# Designing a helical minibinder against a CENP-V/GFA domain

The surface at stake is a face of β-strands edged by loops. Its middle is greasy, with aromatic and small nonpolar side chains close together, while its rim is polar and dotted with lysines. It belongs to the CENP-V/GFA domain-containing protein from *Venturiales*, and the binder laid over it is a 67-residue minibinder built from three helices. Every structure and every outcome below is a model's prediction; none has been checked by experiment.

Target sequence: MPESKTYTGGCHCGANKFSIPISPPLDSPEQNLMNCNCSICARNGYIFIFTSEDAFDWKSGGFSSMTEYKFKTGKFKHYFCPTCGTSVCVNAEGMGVGLNVRTIDDIDVGSLKITKTYDGKSI

Starting binder sequence: SEEERRRRLLEEAFLFFFLFGEFSGEADREVMREILEEMKEEAERSGDEEFQRKARIMERWFEEYVQ

The two are predicted to dock like this:
């Protein structure tokens, strides 16, 4: 069974905070950290891990407390805190959630290995 | 493992639908078709009800977006 680790994170102001189990852990060589240079990712600095909506244990706020921006004909929903502007995640209607690892507490994002980089401008 | 294969397929579907619409072309549609077919095969093989539901969502999205 793959190893699991529980992380906390949230927006900068704390209005939207969560606890979430992630398997494999963020620093595992088997974890798939993803980014792309498409316009919304470039503007928001998204680095994704794939998870599910029901994996979040919201300690404050949550999906209903964040602002939702629909794109890709409404199938993708970008969530950000209306108070501090932190870009938290993208929910792909029923398929899963791309969590912005930059919102996770107590990790050195710069030391993480991005295993998938997508060039949205040249494909 | 089968669980890792299903997770990988969901990740691929997420990223390709995320990127689709900025790169429309026959090659992009063929990649999405291949991902859909792999998801349908895995849904039949595994008997995993949650994955089967997601495969049906992917099929609907493909019919709507990636002809």
């Amino acid at each position: 069974m793959p190893e699991s680790k529980t992380y906390t994170g949230g927006c900068h102001c704390g209005a939207n905070k969560f606890s979430i189990p992630i398997s494999p852990p963020l620093d595992s060589p088997e974890q798939n950290l993803m980014n792309c240079n498409c316009s919304i990712c470039a503007r928001n600095g998204y680095i994704f891990i794939f998870t599910s909506e029901d994996a979040f244990d919201w300690k404050s706020g949550g999906f209903s407390s964040m602002t939702e921006y629909k794109f890709k004909t409404g199938k993708f929903k970008h969530y950000f805190c209306p108070t501090c502007g932190t870009s938290v995640c993208v929910n792909a209607e029923g398929m899963g959630v791309g969590l912005n690892v930059r919102t996770i507490d107590d990790i050195d994002v710069g030391s993480l290995k991005i295993t998938k980089t997508y060039d949205g401008k040249s494909i | 493992s089968e669980e890792e294969r299903r997770r990988r397929l969901l990740e691929e579907a997420f990223l390709f639908f995320f990127l689709f619409g900025e790169f429309s072309g026959e090659a992009d549609r063929e990649v999405m078709r291949e991902i859909l077919e792999e998801m349908k095969e895995e849904a039949e093989r595994s008997g995993d009800e949650e994955f089967q539901r997601k495969a049906r969502i992917m099929e609907r999205w493909f019919e709507e977006y990636v002809q």

On the target, Phe50, Phe76, Val90 and Ala92 form much of the greasy middle. Lys75 and Lys116 bring positive charge to the rim, and Glu30 a negative one. The binder's helix 1 runs across the middle, and helix 3 covers the edge around the target's Lys75 and Met95.

Each round makes two changes to the incumbent, the best design so far. If the new version scores higher, it becomes the incumbent; otherwise the old one stays.

## 1. W61D and Y65K

Both changes fall on helix 3: W61D swaps a large aromatic for an acid, and Y65K swaps another for a base. The pair scores far below the starting design, which stays the incumbent. Trp61 had lain against the target's Lys75, Phe76, Ala92, Glu93 and Met95, and Tyr65 against its Thr73 and Lys75. The variant's placement is too uncertain to read new contacts. A likely factor is that aspartate is too small and too charged to replace tryptophan's broad nonpolar surface.

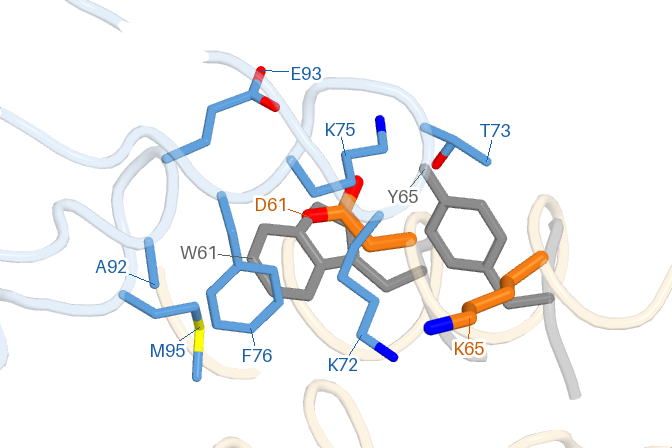
W61D and Y65K on the earlier design's pose, near the target's Lys75, Phe76 and Met95: old side chains gray, new ones orange, target residues blue. The close-ups each come from a single predicted structure, whose polar contacts are dashed; some don't hold up in repeat predictions, and the text doesn't count them.

## 2. W61E and Y65W

The same two positions change again, with a longer acid at 61 and a larger aromatic at 65. This version, too, is expected to be a much weaker binder than the incumbent, and it is dropped. The contacts at stake are those of round 1, and again the model settles on no dependable arrangement. Position 65 keeps an aromatic this time, so the loss of tryptophan at 61 is the more natural suspect, though the pairing proves nothing.

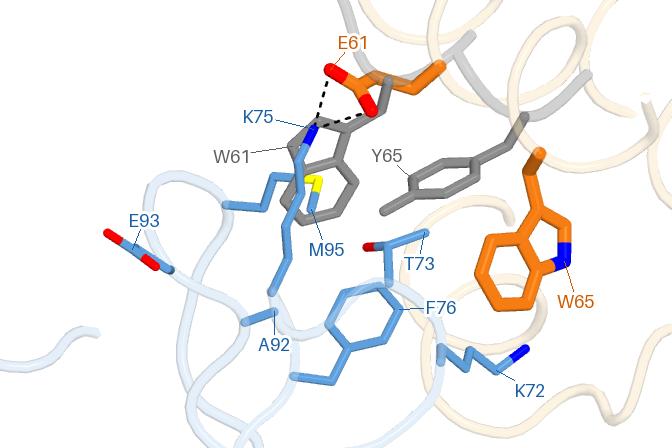
W61E and Y65W beside the target's Thr73, Lys75, Phe76 and Met95.

## 3. E11N and I57N

Here asparagine goes in twice, at 11 on helix 1 and at 57 on helix 3. The result scores below the incumbent, which is kept. Glu11 had hydrogen-bonded to the target's Asn32 and rested on its Phe50; Ile57 had sat against Gly94 and Met95 of the target. What replaces those contacts can't be read with confidence. Asparagine is polar, so it probably makes a poorer neighbor for Met95 than isoleucine does, but the two effects can't be separated.

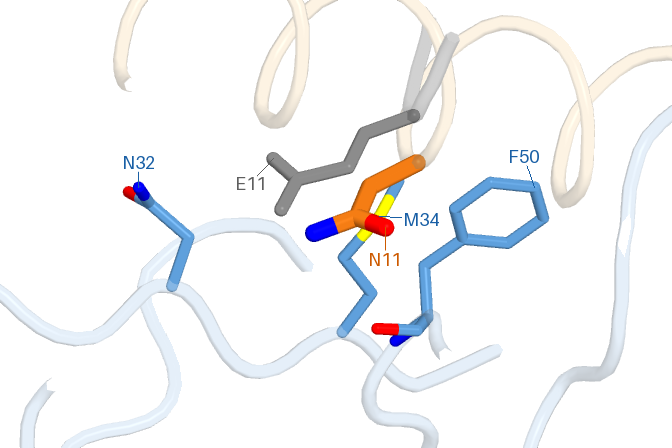
E11N near the target's Asn32, Met34 and Phe50.

## 4. G21L and I57P

G21L adds a greasy side chain near the end of helix 1, and I57P puts proline into helix 3. Predicted binding is weaker, and the incumbent holds. Gly21 had only brushed the target's Lys72, so little was lost there, while Ile57 had its contacts with the target's Gly94 and Met95 to lose. No reliable pose emerges for the pair. Proline tends to disrupt helices, which may be part of the trouble.

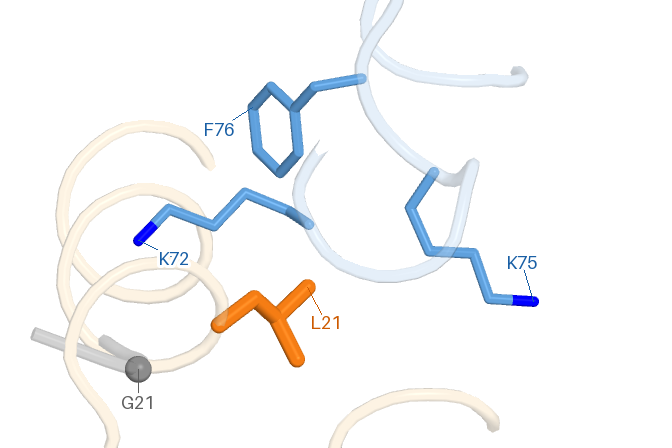
G21L on the earlier design's pose, near the target's Lys72, Lys75 and Phe76.

## 5. F17L and R53M

F17L trims an aromatic on helix 1 to a smaller aliphatic side chain, and R53M removes a positive charge from helix 3. The pair lands far below the incumbent and goes no further. Phe17 had been stacked up against the target's Phe76, whereas Arg53 had made only light contact with Gly94 of the target. The new interface is unresolved. Leucine has no aromatic ring to offer Phe76, a plausible but unproven reason for the drop.

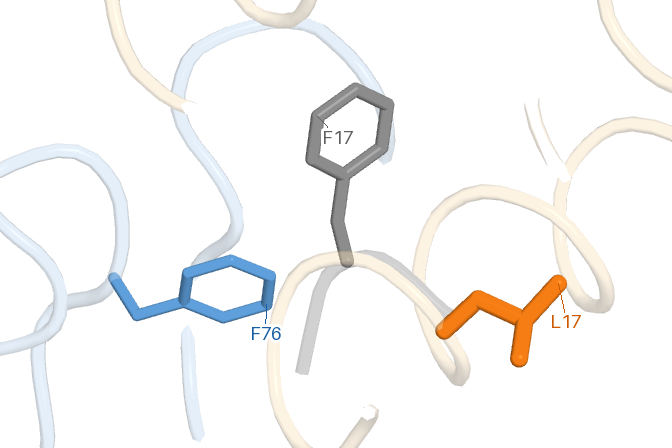
F17L on the earlier design's pose, beside the target's Phe76.

## 6. E12D and Y65E

E12D shortens an acid on helix 1, and Y65E replaces an aromatic on helix 3 with an acid. This version scores above the incumbent and takes its place. Glu12 had no lasting contact with the target; Asp12 forms a salt bridge with its Lys116. At 65, glutamate still lies against the target's Thr73 and Lys75, and adds a hydrogen bond to Thr73 and a salt bridge with Lys75. Elsewhere, the binder's Phe14 reaches the target's Phe48, and its Leu15 reaches Cys36. Opposite charges meeting at the rim probably help, though the gain belongs to the pair.

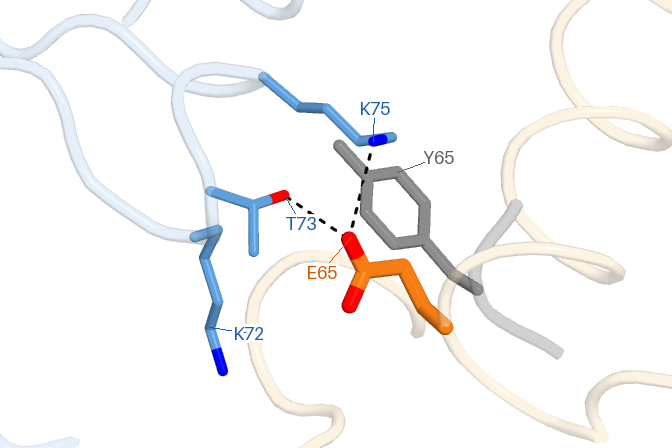
Y65E with the target's Lys72, Thr73 and Lys75.

## 7. L10E and F14P

Both changes strike the middle of helix 1, one bringing in a charge and the other a proline. The prediction is a far weaker binder, so the incumbent remains. Leu10 had covered the target's Phe50. Phe14 had been in contact with Phe48, Phe50, Phe76, Val90, Ala92 and Gly98, all on the target. No trustworthy contacts replace them. Polar glutamate and helix-breaking proline both look poorly suited to this greasy stretch, but which does more harm is unknown.

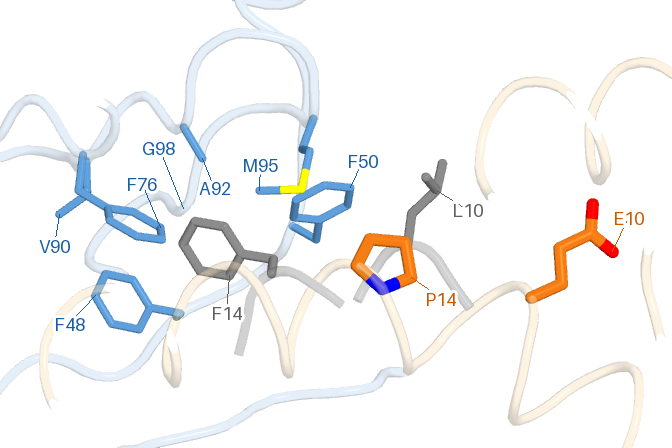
L10E and F14P over the target's Phe50, Phe76, Val90 and Ala92.

## 8. A27M and E64D

A27M enlarges a small residue on helix 2, and E64D shortens an acid on helix 3. Together they score far below the incumbent, which carries on. Ala27 had grazed the target's Ile123, and Glu64 had held a salt bridge with its Lys75. The variant's own contacts are unclear. Aspartate keeps the charge but has less reach, so that salt bridge may suffer; the contacts don't settle how much the bulkier methionine matters.

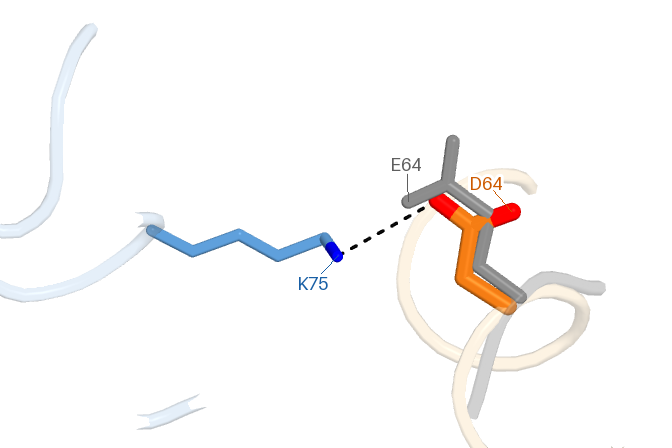
E64D beside the target's Lys75.

## 9. F16R and R53Q

F16R puts a positive charge on helix 1 in place of an aromatic, while R53Q takes one away from helix 3. This pair is also expected to be a much weaker binder, and it is set aside. Phe16 had rested on the target's Tyr118 and Ile123; Arg53 had made slight contact with its Gly94. The model offers no firm pose for the replacements. Arginine's charge is probably a poor exchange for phenylalanine's nonpolar ring at 16.

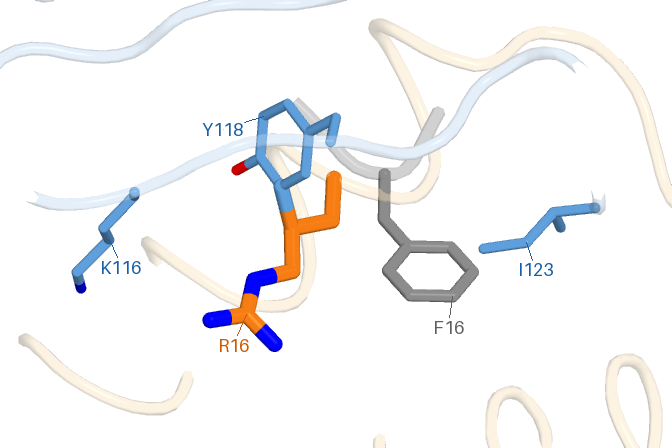
F16R near the target's Lys116, Tyr118 and Ile123.

## 10. R53M and E65K

R53M returns, now joined by E65K, which reverses the charge at a position changed in round 6. The score falls far below the incumbent's, and the design stays as it was. Glu65 had paired with the target's Lys75 and hydrogen-bonded to its Thr73. With lysine there, the interface can't be placed reliably. Two positive charges close together would be expected to repel, which is one likely cost.

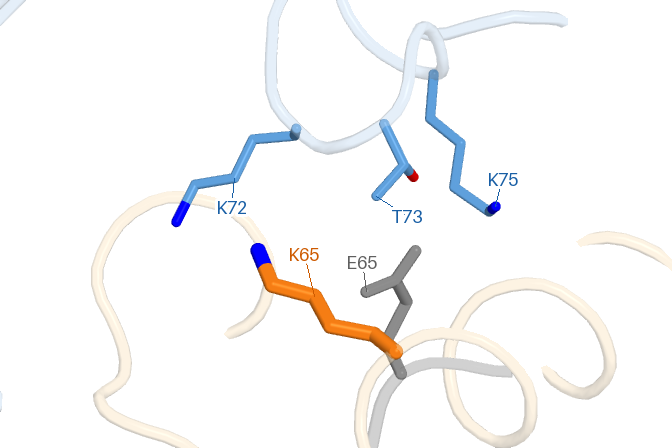
E65K on the earlier design's pose, near the target's Lys72, Thr73 and Lys75.

## 11. E11D and L19F

Two changes on helix 1 shorten an acid and enlarge a greasy side chain. The outcome is a large predicted loss, and the incumbent is retained. Glu11 had hydrogen-bonded to the target's Asn32, formed a salt bridge with Lys116 and touched Met34 and Phe50. Leu19 had nestled against the target's Cys36, Cys38 and Tyr118. The new contacts are too uncertain to describe. Phenylalanine may simply be too big for leucine's place, but E11D could share the blame.

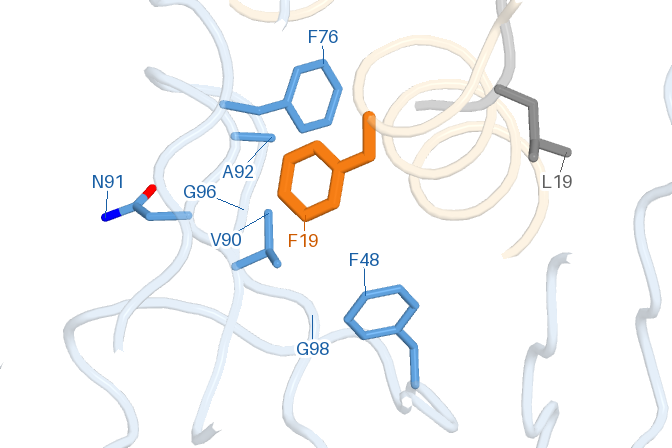
L19F on the earlier design's pose, with the target's Phe48, Phe76, Val90 and Ala92 among the residues drawn.

## 12. L15M and F18H

L15M exchanges one flexible, greasy side chain for another, and F18H turns an aromatic into a more polar one, both on helix 1. The new version scores above the incumbent and replaces it. Met15 keeps the target's Met34, Cys36 and Tyr118 and adds Asn35 and Phe48. Phe18 had touched many target residues, including Cys36, Ile40, Phe48 and Val90. His18 keeps only Phe71 and Phe76 from that set, but gains contact with the target's His78 and a hydrogen bond to it. Histidine can make such a bond where phenylalanine's side chain can't, which may offset the lost packing.

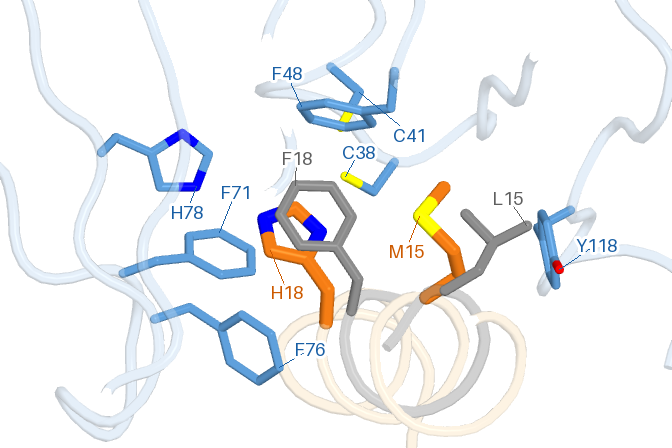
L15M and F18H among the target's Phe48, Phe71, Phe76, His78 and Tyr118.

## 13. F16Y and G21Q

F16Y adds a hydroxyl to an aromatic on helix 1, and G21Q gives a bare glycine a polar side chain. Predicted binding is stronger, making this the incumbent. Tyr16 stays against the target's Tyr118 but gives up Ile123. Gln21 loses the backbone hydrogen bond that Gly21 had made to the target's Lys72, yet now covers Phe71, Lys72, Thr73 and Phe76 and hydrogen-bonds to Thr73. The binder's Asp28 also gains a hydrogen bond to the target's Ser122. Glutamine's length and polarity seem to suit this mixed patch.

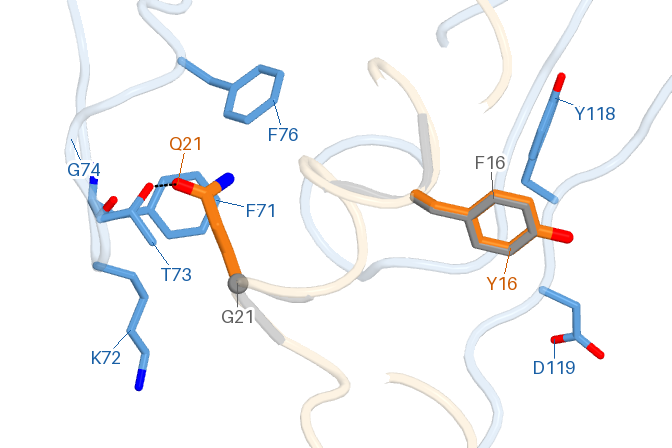
F16Y and G21Q near the target's Phe71, Lys72, Thr73, Phe76 and Tyr118.

## 14. E4L and I57L

E4L removes a charge from helix 1, and I57L reshapes a greasy side chain on helix 3. The pair outscores the incumbent and succeeds it. Neither Glu4 nor Leu4 has a lasting contact with the target, and Leu57 touches the same Gly94 and Met95 as Ile57 did. Elsewhere, the binder's Arg7 and Arg8 gain hydrogen bonds to the backbone of the target's Ser23 and Glu30, and Phe17 reaches its Thr73. In exchange, Trp61 leaves the target's Phe76, and Glu65 loses its salt bridge with Lys75. These mixed shifts don't clearly explain the gain.

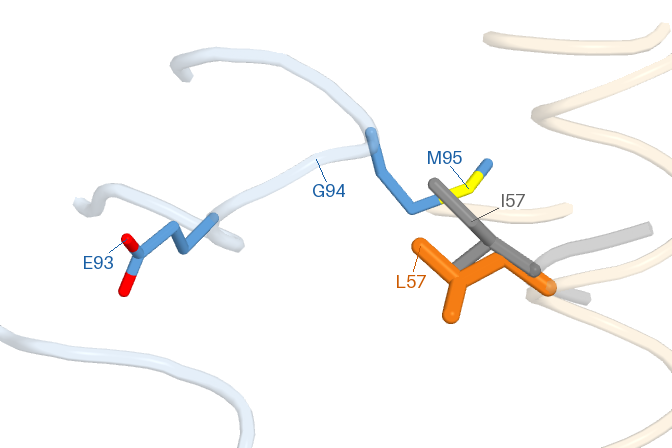
I57L beside the target's Glu93, Gly94 and Met95.

## 15. F14K and L57E

Charged side chains now replace greasy ones on helices 1 and 3. The variant scores far below the incumbent, which is left unchanged. Phe14 had covered the target's Phe50, Phe76, Val90, Ala92 and the stretch from Gly96 to Gly98; Leu57 had sat on Gly94 and Met95. No convincing pose shows what follows. Burying charge against nonpolar surface is usually costly, and that could apply at both positions.

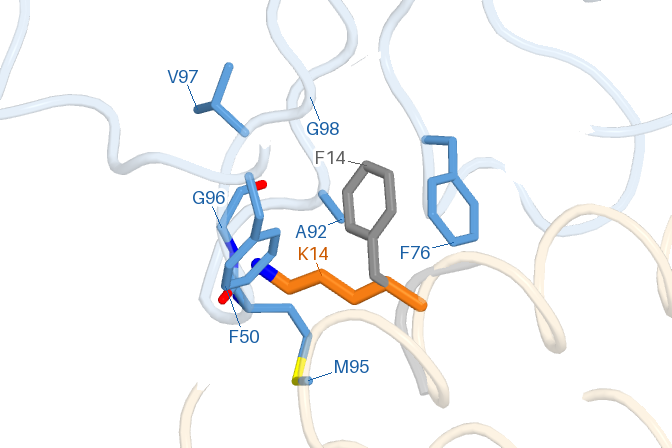
F14K on the earlier design's pose, over the target's Phe50, Phe76, Ala92 and Val97.

## 16. E11K and H18I

E11K reverses a charge on helix 1, and H18I makes position 18 purely greasy. A much weaker binder is expected, so the incumbent stands. This time the contacts can be read. Lys11 keeps the target's Met34 but loses Phe50 and both the contact and the hydrogen bond with Asn32. Ile18 still meets the target's Phe76 but gives up His78 altogether. Arg7 and Arg8 also lose their hydrogen bonds to the target's backbone. Isoleucine's side chain can't hydrogen-bond, a probable part of the cost.

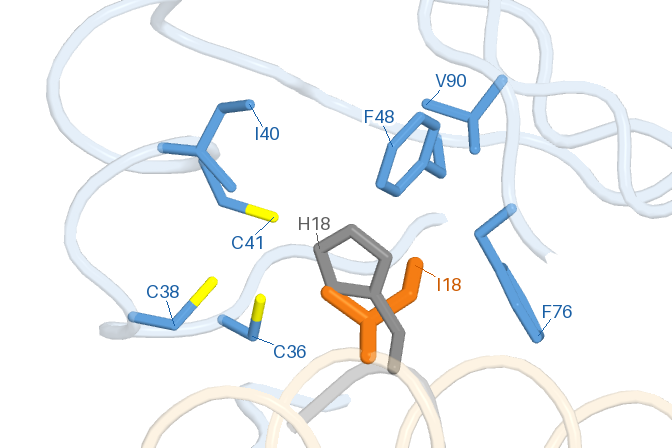
H18I among the target's Cys36, Ile40, Phe48, Phe76 and Val90.

## 17. F14Y and A27V

F14Y adds one hydroxyl to helix 1's central aromatic, and A27V slightly enlarges a small residue on helix 2. Even so, the pair scores far below the incumbent and isn't adopted. Tyr14 keeps most of phenylalanine's contacts and gains hydrogen bonds to the backbone of the target's Val90 and Gly98. Val27 trades Ala27's contact with the target's Lys121 for light touches on Gly120 and Ile123. Phe17 and Leu19 each lose some contact too. These differences look too small to explain so large a drop.

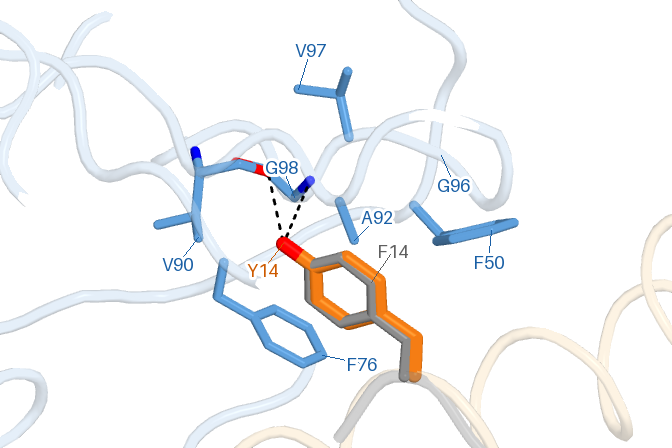
F14Y against the target's Phe50, Phe76, Val90, Ala92 and Gly98.

## 18. F23S and S24P

Both changes sit in the loop after helix 1, where F23S removes an aromatic and S24P stiffens the chain. The variant scores below the incumbent, which is kept. Phe23 had rested on the target's Asn37, Cys38, Gly120 and Ser122, and Ser23 has no steady contact to replace these. Position 24 makes none before or after. Serine is small and polar, so the lost aromatic surface probably matters, though proline's share is unknown.

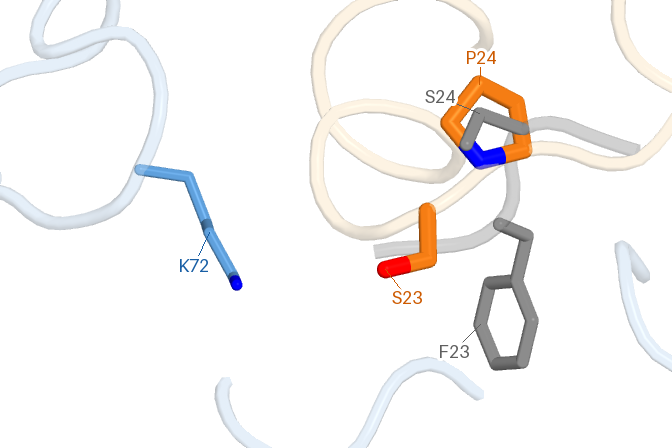
F23S and S24P, with the old binder laid on the new pose, near the target's Lys72.

## The best design

The version from round 14 finishes on top, scoring far above the starting design. It carries E4L, E12D, L15M, F16Y, F18H, G21Q, I57L and Y65E.

Final binder sequence: SEELRRRRLLEDAFMYFHLFQEFSGEADREVMREILEEMKEEAERSGDEEFQRKARLMERWFEEEVQ

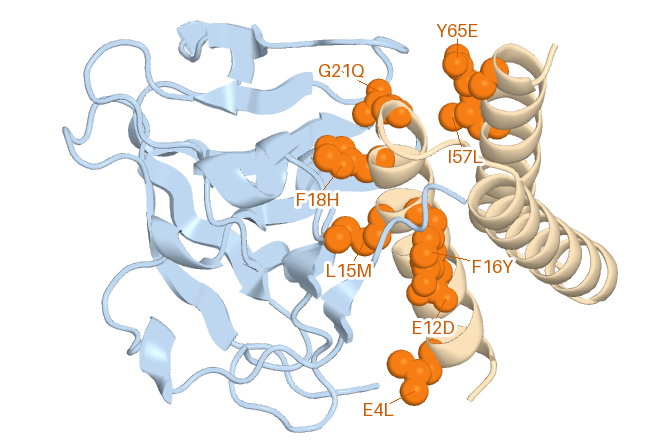
The whole final complex, with the target pale blue, the binder pale orange and the side chains that differ from the start shown as orange spheres.

## What this target wants from a binder

The predictions favor a greasy, well-fitted helix 1. Position 14 is its center: phenylalanine covers the target's Phe50, Phe76, Val90 and Ala92, and proline, lysine and even tyrosine all appear in pairs that score far lower. Leucine at 10 and 19, methionine at 15 and aromatics at 16, 17 and 23 extend that cover. Position 18 is an exception, where histidine, able to hydrogen-bond to the target's His78, appears in a better pair than phenylalanine and isoleucine in a worse one.

Around the edge, the predictions favor acids facing the target's lysines: aspartate at 12 toward Lys116 and glutamate at 64 toward Lys75. Glutamate also does well at 65, where lysine fares badly in two pairs. At 11, glutamate outlasts asparagine, aspartate and lysine, and at 21 glutamine suits the mixed patch around Thr73.

On helix 3, tryptophan at 61 and a greasy residue at 57 look worth keeping. Acids at 61, and asparagine, proline or glutamate at 57, all belong to losing pairs. So do both replacements of Arg53 and both larger residues at 27.

The main things to avoid, then, are charge in the greasy middle, proline within the helices and lysine facing lysine. Because every round changes two residues, these are leanings rather than isolated effects, and testing the changes one at a time would sharpen them.